Researcher: Which surface of the target does the binder cover? The target is a core-binding (CB) domain-containing protein from Streptomyces niveus, possibly just one domain of it, and the design is a 63-residue minibinder.

Target sequence: MGLEVGTPFLISPLFEYDVVLNGFFQSPGMRMRAVNTQFGYARDLAAFLTFLWASRRRKGWRDAVEEDHLAYLVWRRRDDDGPRIAGATWNREVAGVDAFYQWAVRSGHVPTGPIPKVAR

Starting binder: MTREEKKELIREIAEQVKEAFGEDVFKNKEPYAYVVPAKNLKAELDEDDPILRVTPETLEELN

Here is the predicted structure of the unmutated complex.
């Protein structure tokens, strides 16, 4: 008899539950993943959205563009005032954010995500 | 979703936020946070109101 843990969800700095955003965590693709993977995506997406809120003039996830992604990369990896994470850590974190935006595009919620396509 | 189903969802979200972060969480501005509930929420898309506020004011309306 095992404990069943539900899907994670995000809550904004204004205590808003965004049903569309949290639909990512309720999607079949997310639900089939290991629980720790779901938590990692939730954590990594929350960090990106916090950056948009705190450093990109309270921008929401629907309005993120490539310039926001670049600024986040620079802050995470290069800025002296940022965490200066390793490249491997960045690759893991950005994969989670990219997965969200691929889902959002596929589901018709945004026309394109902020993470650039490389060699498509 | 019906009006009553929406009220119940908001109440459950607020309870899980309080359980995860304590009752004082609503007194402070926080960055985006994630919550891991003990069971799944049943959230359905409502195109007219996709944002559910779980503030103290909203919780007062449910009580």

Modeller: It covers an extended stretch from target Gly6 to Val19, including the hydrophobic Phe9, Ile11, Phe15 and Tyr17, and a neighbouring helix from Phe39 to Trp53. All structures and binding effects here are inferred by computation, not observed.

Researcher: What about arginine in place of binder Val54? The valine packs against target Phe15 and shares a backbone hydrogen bond with it.

Modeller: That is predicted to weaken binding greatly, and no reliable pose emerges. A long, charged side chain probably sits poorly against this aromatic ring.

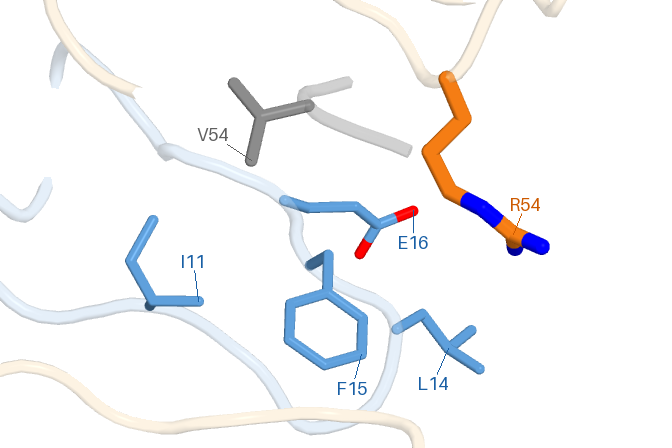
Arginine in place of Val54, overlaid on the earlier pose near target Leu14, Phe15 and Glu16, with the old side chain gray, the new one orange and the target blue. Dashes in these pictures mark polar contacts in a single prediction; the text follows the consensus of the predictions, so the two can differ.

Researcher: Take arginine in place of Tyr34, glutamine in place of Lys39 and glutamate in place of Thr55. The tyrosine lies against target Ala42 and Arg43; the other two only graze the target.

Modeller: Together they are predicted to impair binding. The pose becomes uncertain. Arginine might be repelled by target Arg43, but the three mutations cannot be separated.

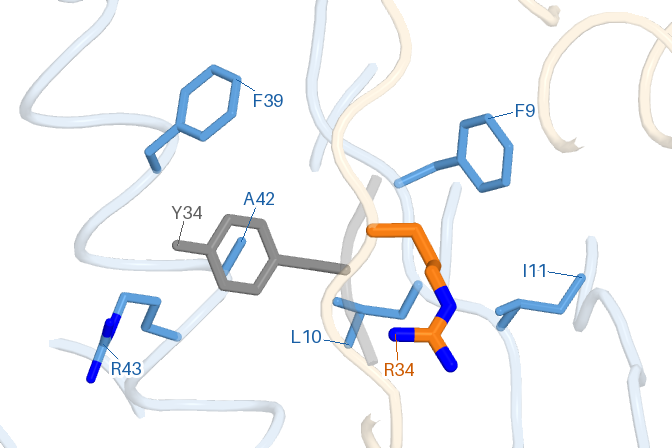
Arginine in place of Tyr34, with target Phe39, Ala42 and Arg43.

Researcher: And aspartate in place of Val35, which packs on target Phe9 and pairs with its backbone?

Modeller: It is predicted to diminish binding. The aspartate pairs with target Ile11 instead, and hydrogen bonds to target Gly6 and Thr7 disappear. A charge on this hydrophobic strand probably upsets the alignment.

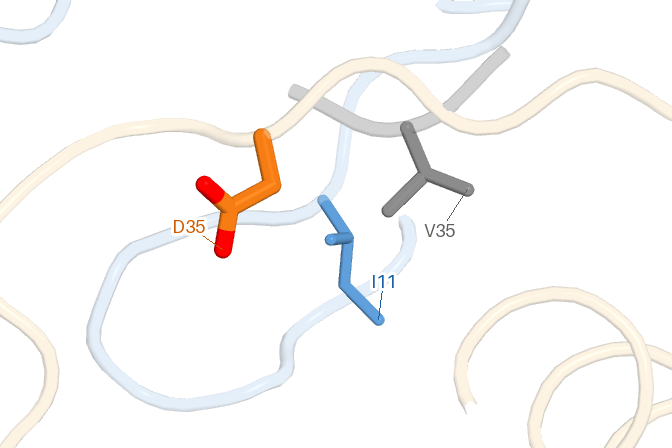
Aspartate in place of Val35 beside target Ile11, with the old binder overlaid on the new pose.

Researcher: What of leucine in place of Phe26, which touches target Phe15, with asparagine in place of Ile51, which rests on target Glu16 and Asp18?

Modeller: The pair is predicted to impair binding severely, leaving no dependable pose. Losing an aromatic partner for Phe15 could matter, as could losing a branched, strand-favoring residue.

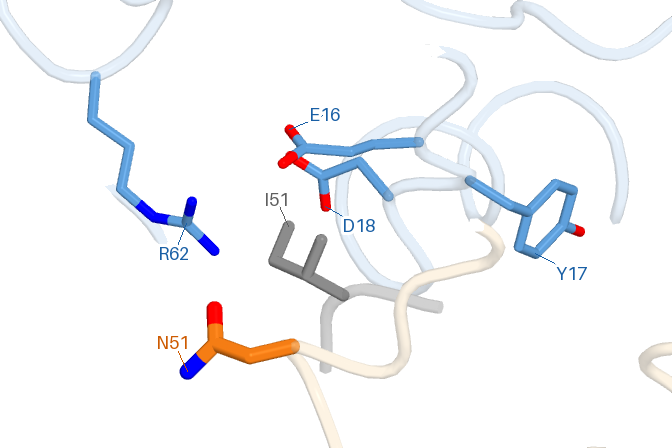
Asparagine in place of Ile51, with target Glu16, Tyr17 and Asp18.

Researcher: Consider glutamine in place of Glu30, tryptophan in place of Ala33 and glutamine in place of Leu45. Glu30 brushes target Pro13, Ala33 pairs with the backbone of target Ile11, and Leu45 touches target Val19.

Modeller: This variant is predicted to boost binding greatly and becomes the running best. Trp33 nestles among target Leu10, Ile11, Ser12, Pro13, Leu21, Ala46 and Leu49, and its backbone hydrogen-bonds to Thr50. The binder strand slips by one residue, so Tyr34 now pairs with target Ile11 and Val36 with target Phe9. Both glutamines keep their predecessors' contacts. A large ring filling a hydrophobic pocket is the likeliest explanation, though it is not isolated here.

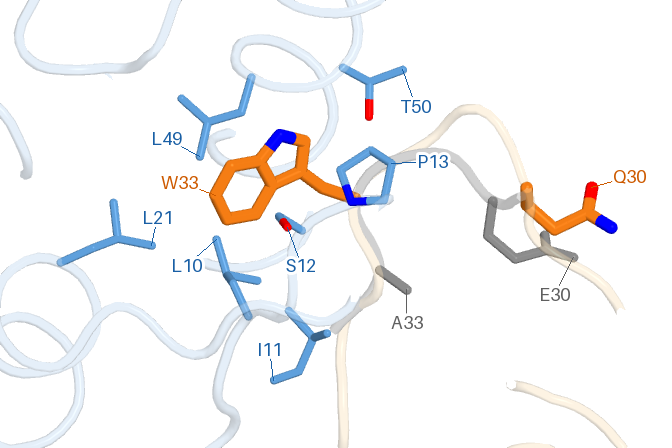
Tryptophan in place of Ala33 and glutamine in place of Glu30, with target Leu10, Pro13, Leu21, Leu49 and Thr50.

Researcher: On that design, what does arginine in place of Tyr34 do alone? The tyrosine now packs against target Ile11 and Phe15.

Modeller: Predicted binding is essentially unchanged, so the running best stays. Arginine keeps both contacts and the backbone bond, its aliphatic stem probably standing in for the ring.

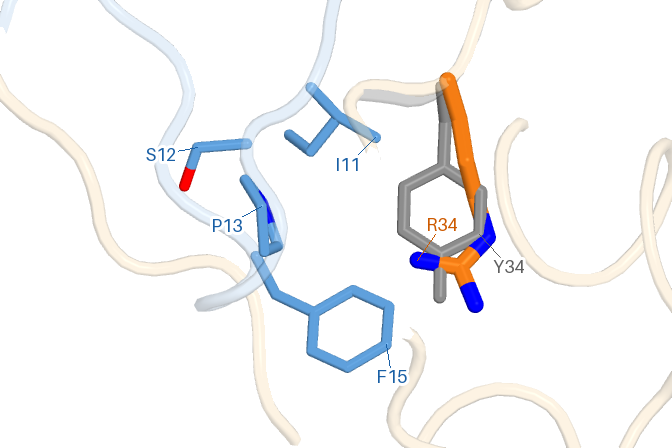
Arginine in place of Tyr34, with target Ile11, Ser12, Pro13 and Phe15.

Researcher: How about isoleucine in place of Val36, which both packs and pairs with target Phe9?

Modeller: It is predicted to make little difference and is not kept. Isoleucine does the same two jobs, as one might expect of another branched hydrophobic residue.

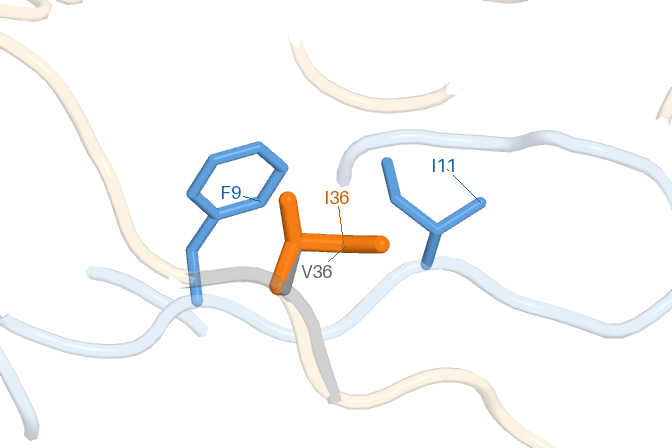
Isoleucine in place of Val36, with target Phe9 and Ile11.

Researcher: Suppose arginine in place of Tyr34 comes with leucine in place of Gln45. The tyrosine contacts target Ile11 and Phe15, the glutamine target Val19.

Modeller: Predicted binding holds about level, and neither is adopted. All those contacts persist. Since restoring leucine seems neutral, Gln45 probably contributed little to the earlier gain.

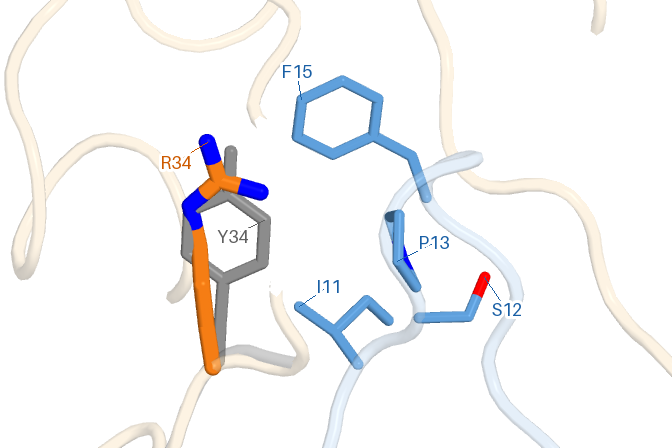
Arginine in place of Tyr34, near target Ile11 and Phe15.

Researcher: What about serine in place of Leu41 and asparagine in place of Leu52? Leu41 packs on target Phe9 and Tyr17, with a backbone bond to Gln26. Leu52 pairs with target Tyr17 and packs on it and Val19.

Modeller: These are predicted to weaken binding sharply. The pose shifts, Ser41 only skims target Val35, Asn52 has no lasting contact, and binder Ala38 loses its backbone bonds. Small polar residues probably cannot cover the aromatic patch.

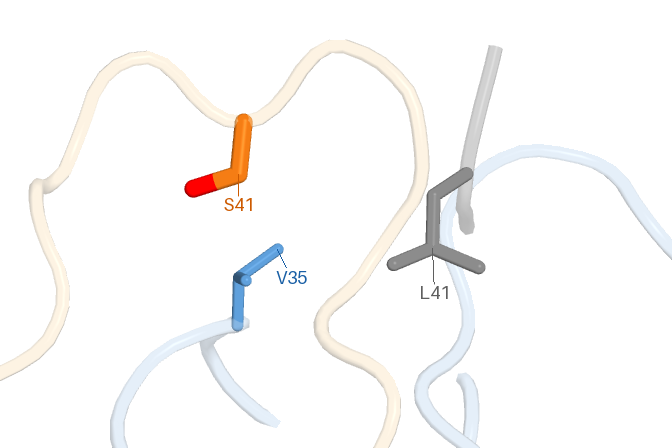
Serine in place of Leu41 near target Val35, with the old binder overlaid on the new pose.

Researcher: And valine in place of Ala43, which touches target Tyr17, with tyrosine in place of Gln45, which touches target Val19?

Modeller: They are predicted to improve binding, and both enter the running best. Val43 reaches target Val19 as well as Tyr17, while Tyr45 stays on Val19. Fuller hydrophobic coverage is a plausible reason, though either mutation could be responsible.

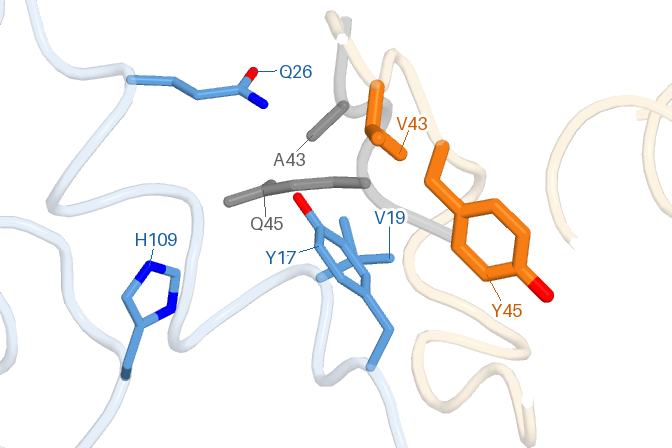
Valine in place of Ala43 and tyrosine in place of Gln45, with target Tyr17, Val19, Gln26 and His109.

Researcher: With those included, what of arginine in place of Tyr34, which still sits on target Ile11 and Phe15?

Modeller: Here it is predicted to strengthen binding, and it is carried forward. Arg34 retains the backbone bond to target Ile11 but packs only on Phe15. Binder Tyr45 gains target Val20, while binder Leu52 loses its packing on target Tyr17 and Val19. These contacts do not clearly explain the gain; the mutation's effect seems to depend on the rest of the binder.

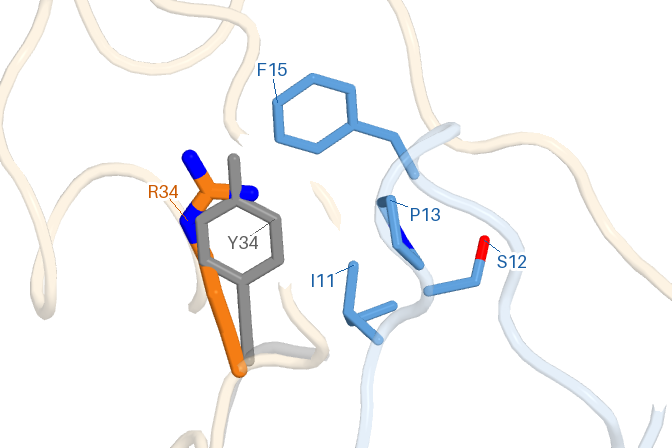
Arginine in place of Tyr34, alongside target Ile11, Pro13 and Phe15.

Researcher: Take valine in place of Leu41 and alanine in place of Leu52. Leu41 covers target Phe9 and Tyr17, while Leu52 now just pairs with the Tyr17 backbone.

Modeller: The combination is predicted to diminish binding substantially. Ala52 keeps the backbone bond, but Val41 scarcely reaches the two rings, and binder Tyr45 loses target Val20. Both replacements are hydrophobic, so size probably matters too at one or both positions.

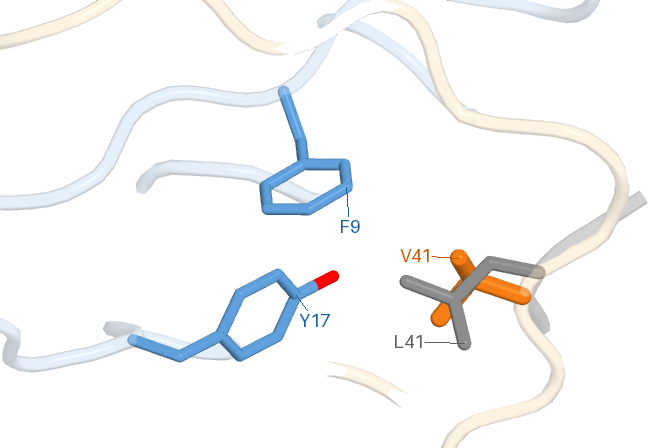
Valine in place of Leu41, with target Phe9 and Tyr17.

Researcher: What happens with alanine in place of Pro31, which rests on target Trp53, and threonine in place of Val43, which spans target Tyr17 and Val19?

Modeller: That variant is predicted to impair binding. Ala31 only brushes Trp53. Thr43 keeps Tyr17 and hydrogen-bonds to target Gln26, but loses Val19. The new bond apparently does not repay the lost packing at the two sites.

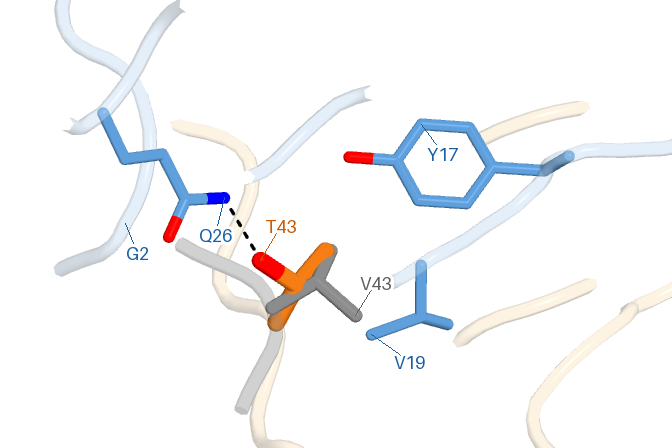
Threonine in place of Val43, with target Tyr17, Val19 and Gln26.

Researcher: And lysine in place of Ala38? The alanine packs on target Phe9 and makes backbone bonds to Gly6 and Thr7.

Modeller: It is predicted to weaken binding markedly. Yet lysine keeps those interactions, adds packing on target Thr7 and Pro8, and hydrogen-bonds to Gln26. The contacts do not account for the loss; perhaps a long, charged side chain is costly to accommodate here.

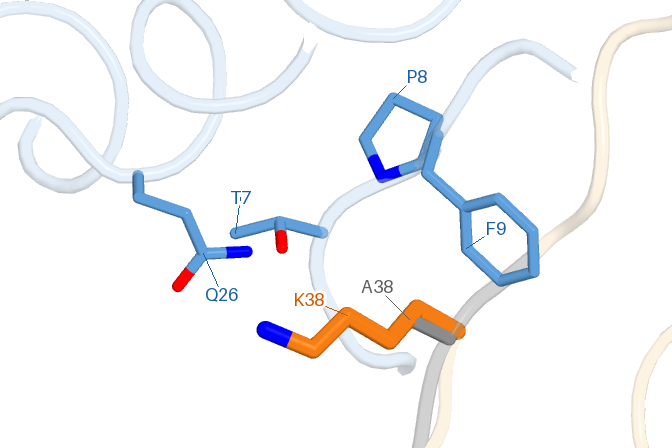
Lysine in place of Ala38, with target Thr7, Pro8, Phe9 and Gln26.

Researcher: Consider alanine in place of Val25, glutamate in place of Tyr32 and leucine in place of Val43. The old residues touch target Phe15, Thr50, and Tyr17 with Val19, respectively.

Modeller: Together they are predicted to diminish binding greatly. Ala25 hardly reaches Phe15, Glu32 stays on Thr50, and Leu43 keeps Tyr17 but loses Val19. Thinner hydrophobic packing may be responsible, or the added charge; no single mutation can be blamed.

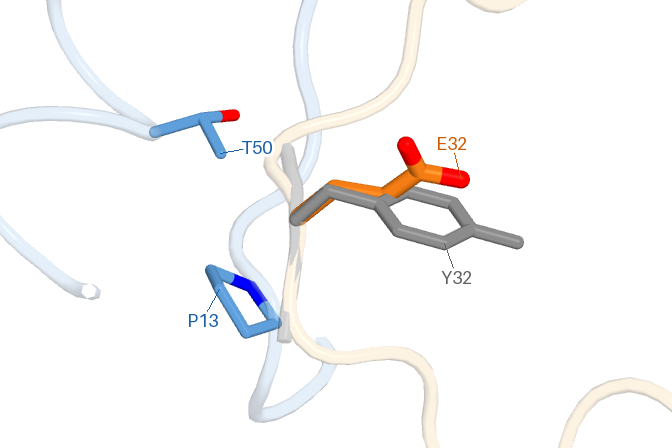
Glutamate in place of Tyr32, with target Pro13 and Thr50.

Researcher: What about histidine in place of Leu52, whose contact is the backbone bond to target Tyr17?

Modeller: Histidine is predicted to impair binding. The bond survives, but binder Tyr45 leaves target Val19 and engages His109. Leucine may therefore help by holding neighbouring binder residues over the hydrophobic patch.

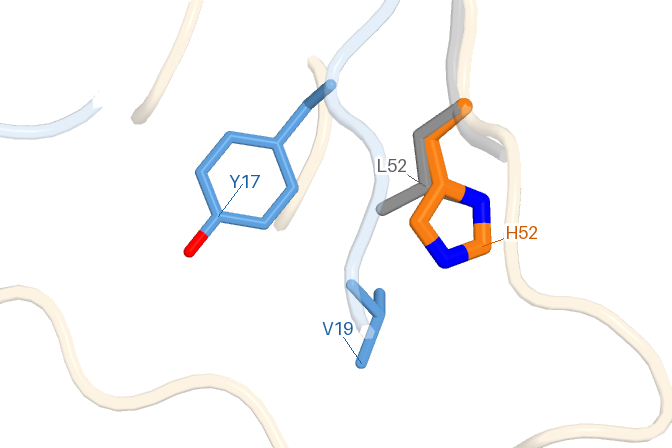
Histidine in place of Leu52, with target Tyr17 and Val19.

Researcher: And valine in place of Gln16, glycine in place of Trp33 and methionine in place of Val36? Gln16 and Val36 touch target Phe9, Val36 also pairing with it, and Trp33 fills the pocket by target Leu10 and Leu49.

Modeller: This is predicted to weaken binding severely. The pose shifts, and Gly33 leaves the pocket, taking over binder Arg34's backbone bond to target Ile11. Met36 moves off Phe9 toward target Gly6, Thr7, Pro8 and Phe39, while Val16 stays on Phe9. The strand seems to slip back to its starting alignment, which fits Trp33 being an anchor, though Met36 may contribute.

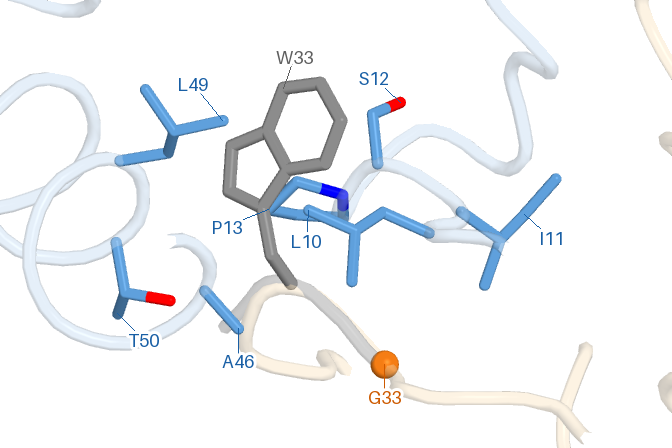
Glycine in place of Trp33, with target Leu10, Ile11, Pro13, Ala46 and Leu49.

Researcher: Which design is best overall?

Modeller: The one carrying Gln30, Trp33, Arg34, Val43 and Tyr45. It is predicted to bind far better than the starting design, with a confidently modelled interface.

Final binder: MTREEKKELIREIAEQVKEAFGEDVFKNKQPYWRVVPAKNLKVEYDEDDPILRVTPETLEELN

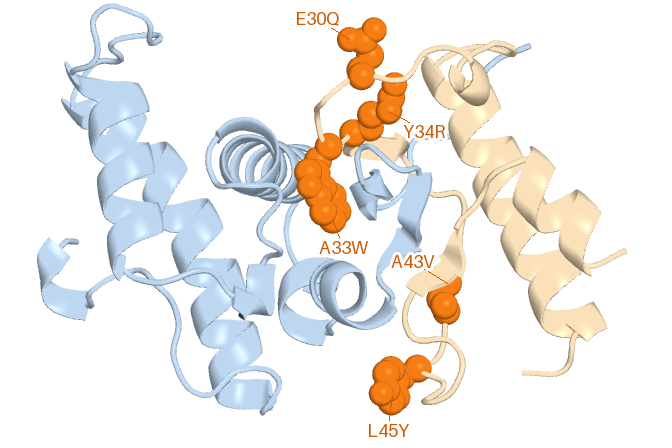
The final complex, with the target pale blue, the binder pale orange and side chains that differ from the start as orange spheres.

Researcher: So what does this target want from a binder?

Modeller: The predictions favor backbone pairing along the target's extended stretch, through binder positions 34, 36, 38, 50, 52 and 54, backed by well-fitted hydrophobic side chains. They favor tryptophan at 33 for the pocket against the helix, valine or isoleucine at 36, and a small residue at 38. Binder Leu41, Val43 and Tyr45, supported by Leu52, cover the patch formed by target Phe9, Tyr17 and Val19, while binder Val25, Phe26 and Val54 surround target Phe15. Arginine suits position 34 once Val43 and Tyr45 are present.

They disfavor arginine at 54, lysine at 38, histidine at 52 and, in the starting alignment, aspartate at 35. Shrinking the hydrophobic residues or making them polar also tends to lower predicted binding, though that evidence comes largely from combined mutations. Extra hydrogen bonds and contacts do not by themselves signal a better design.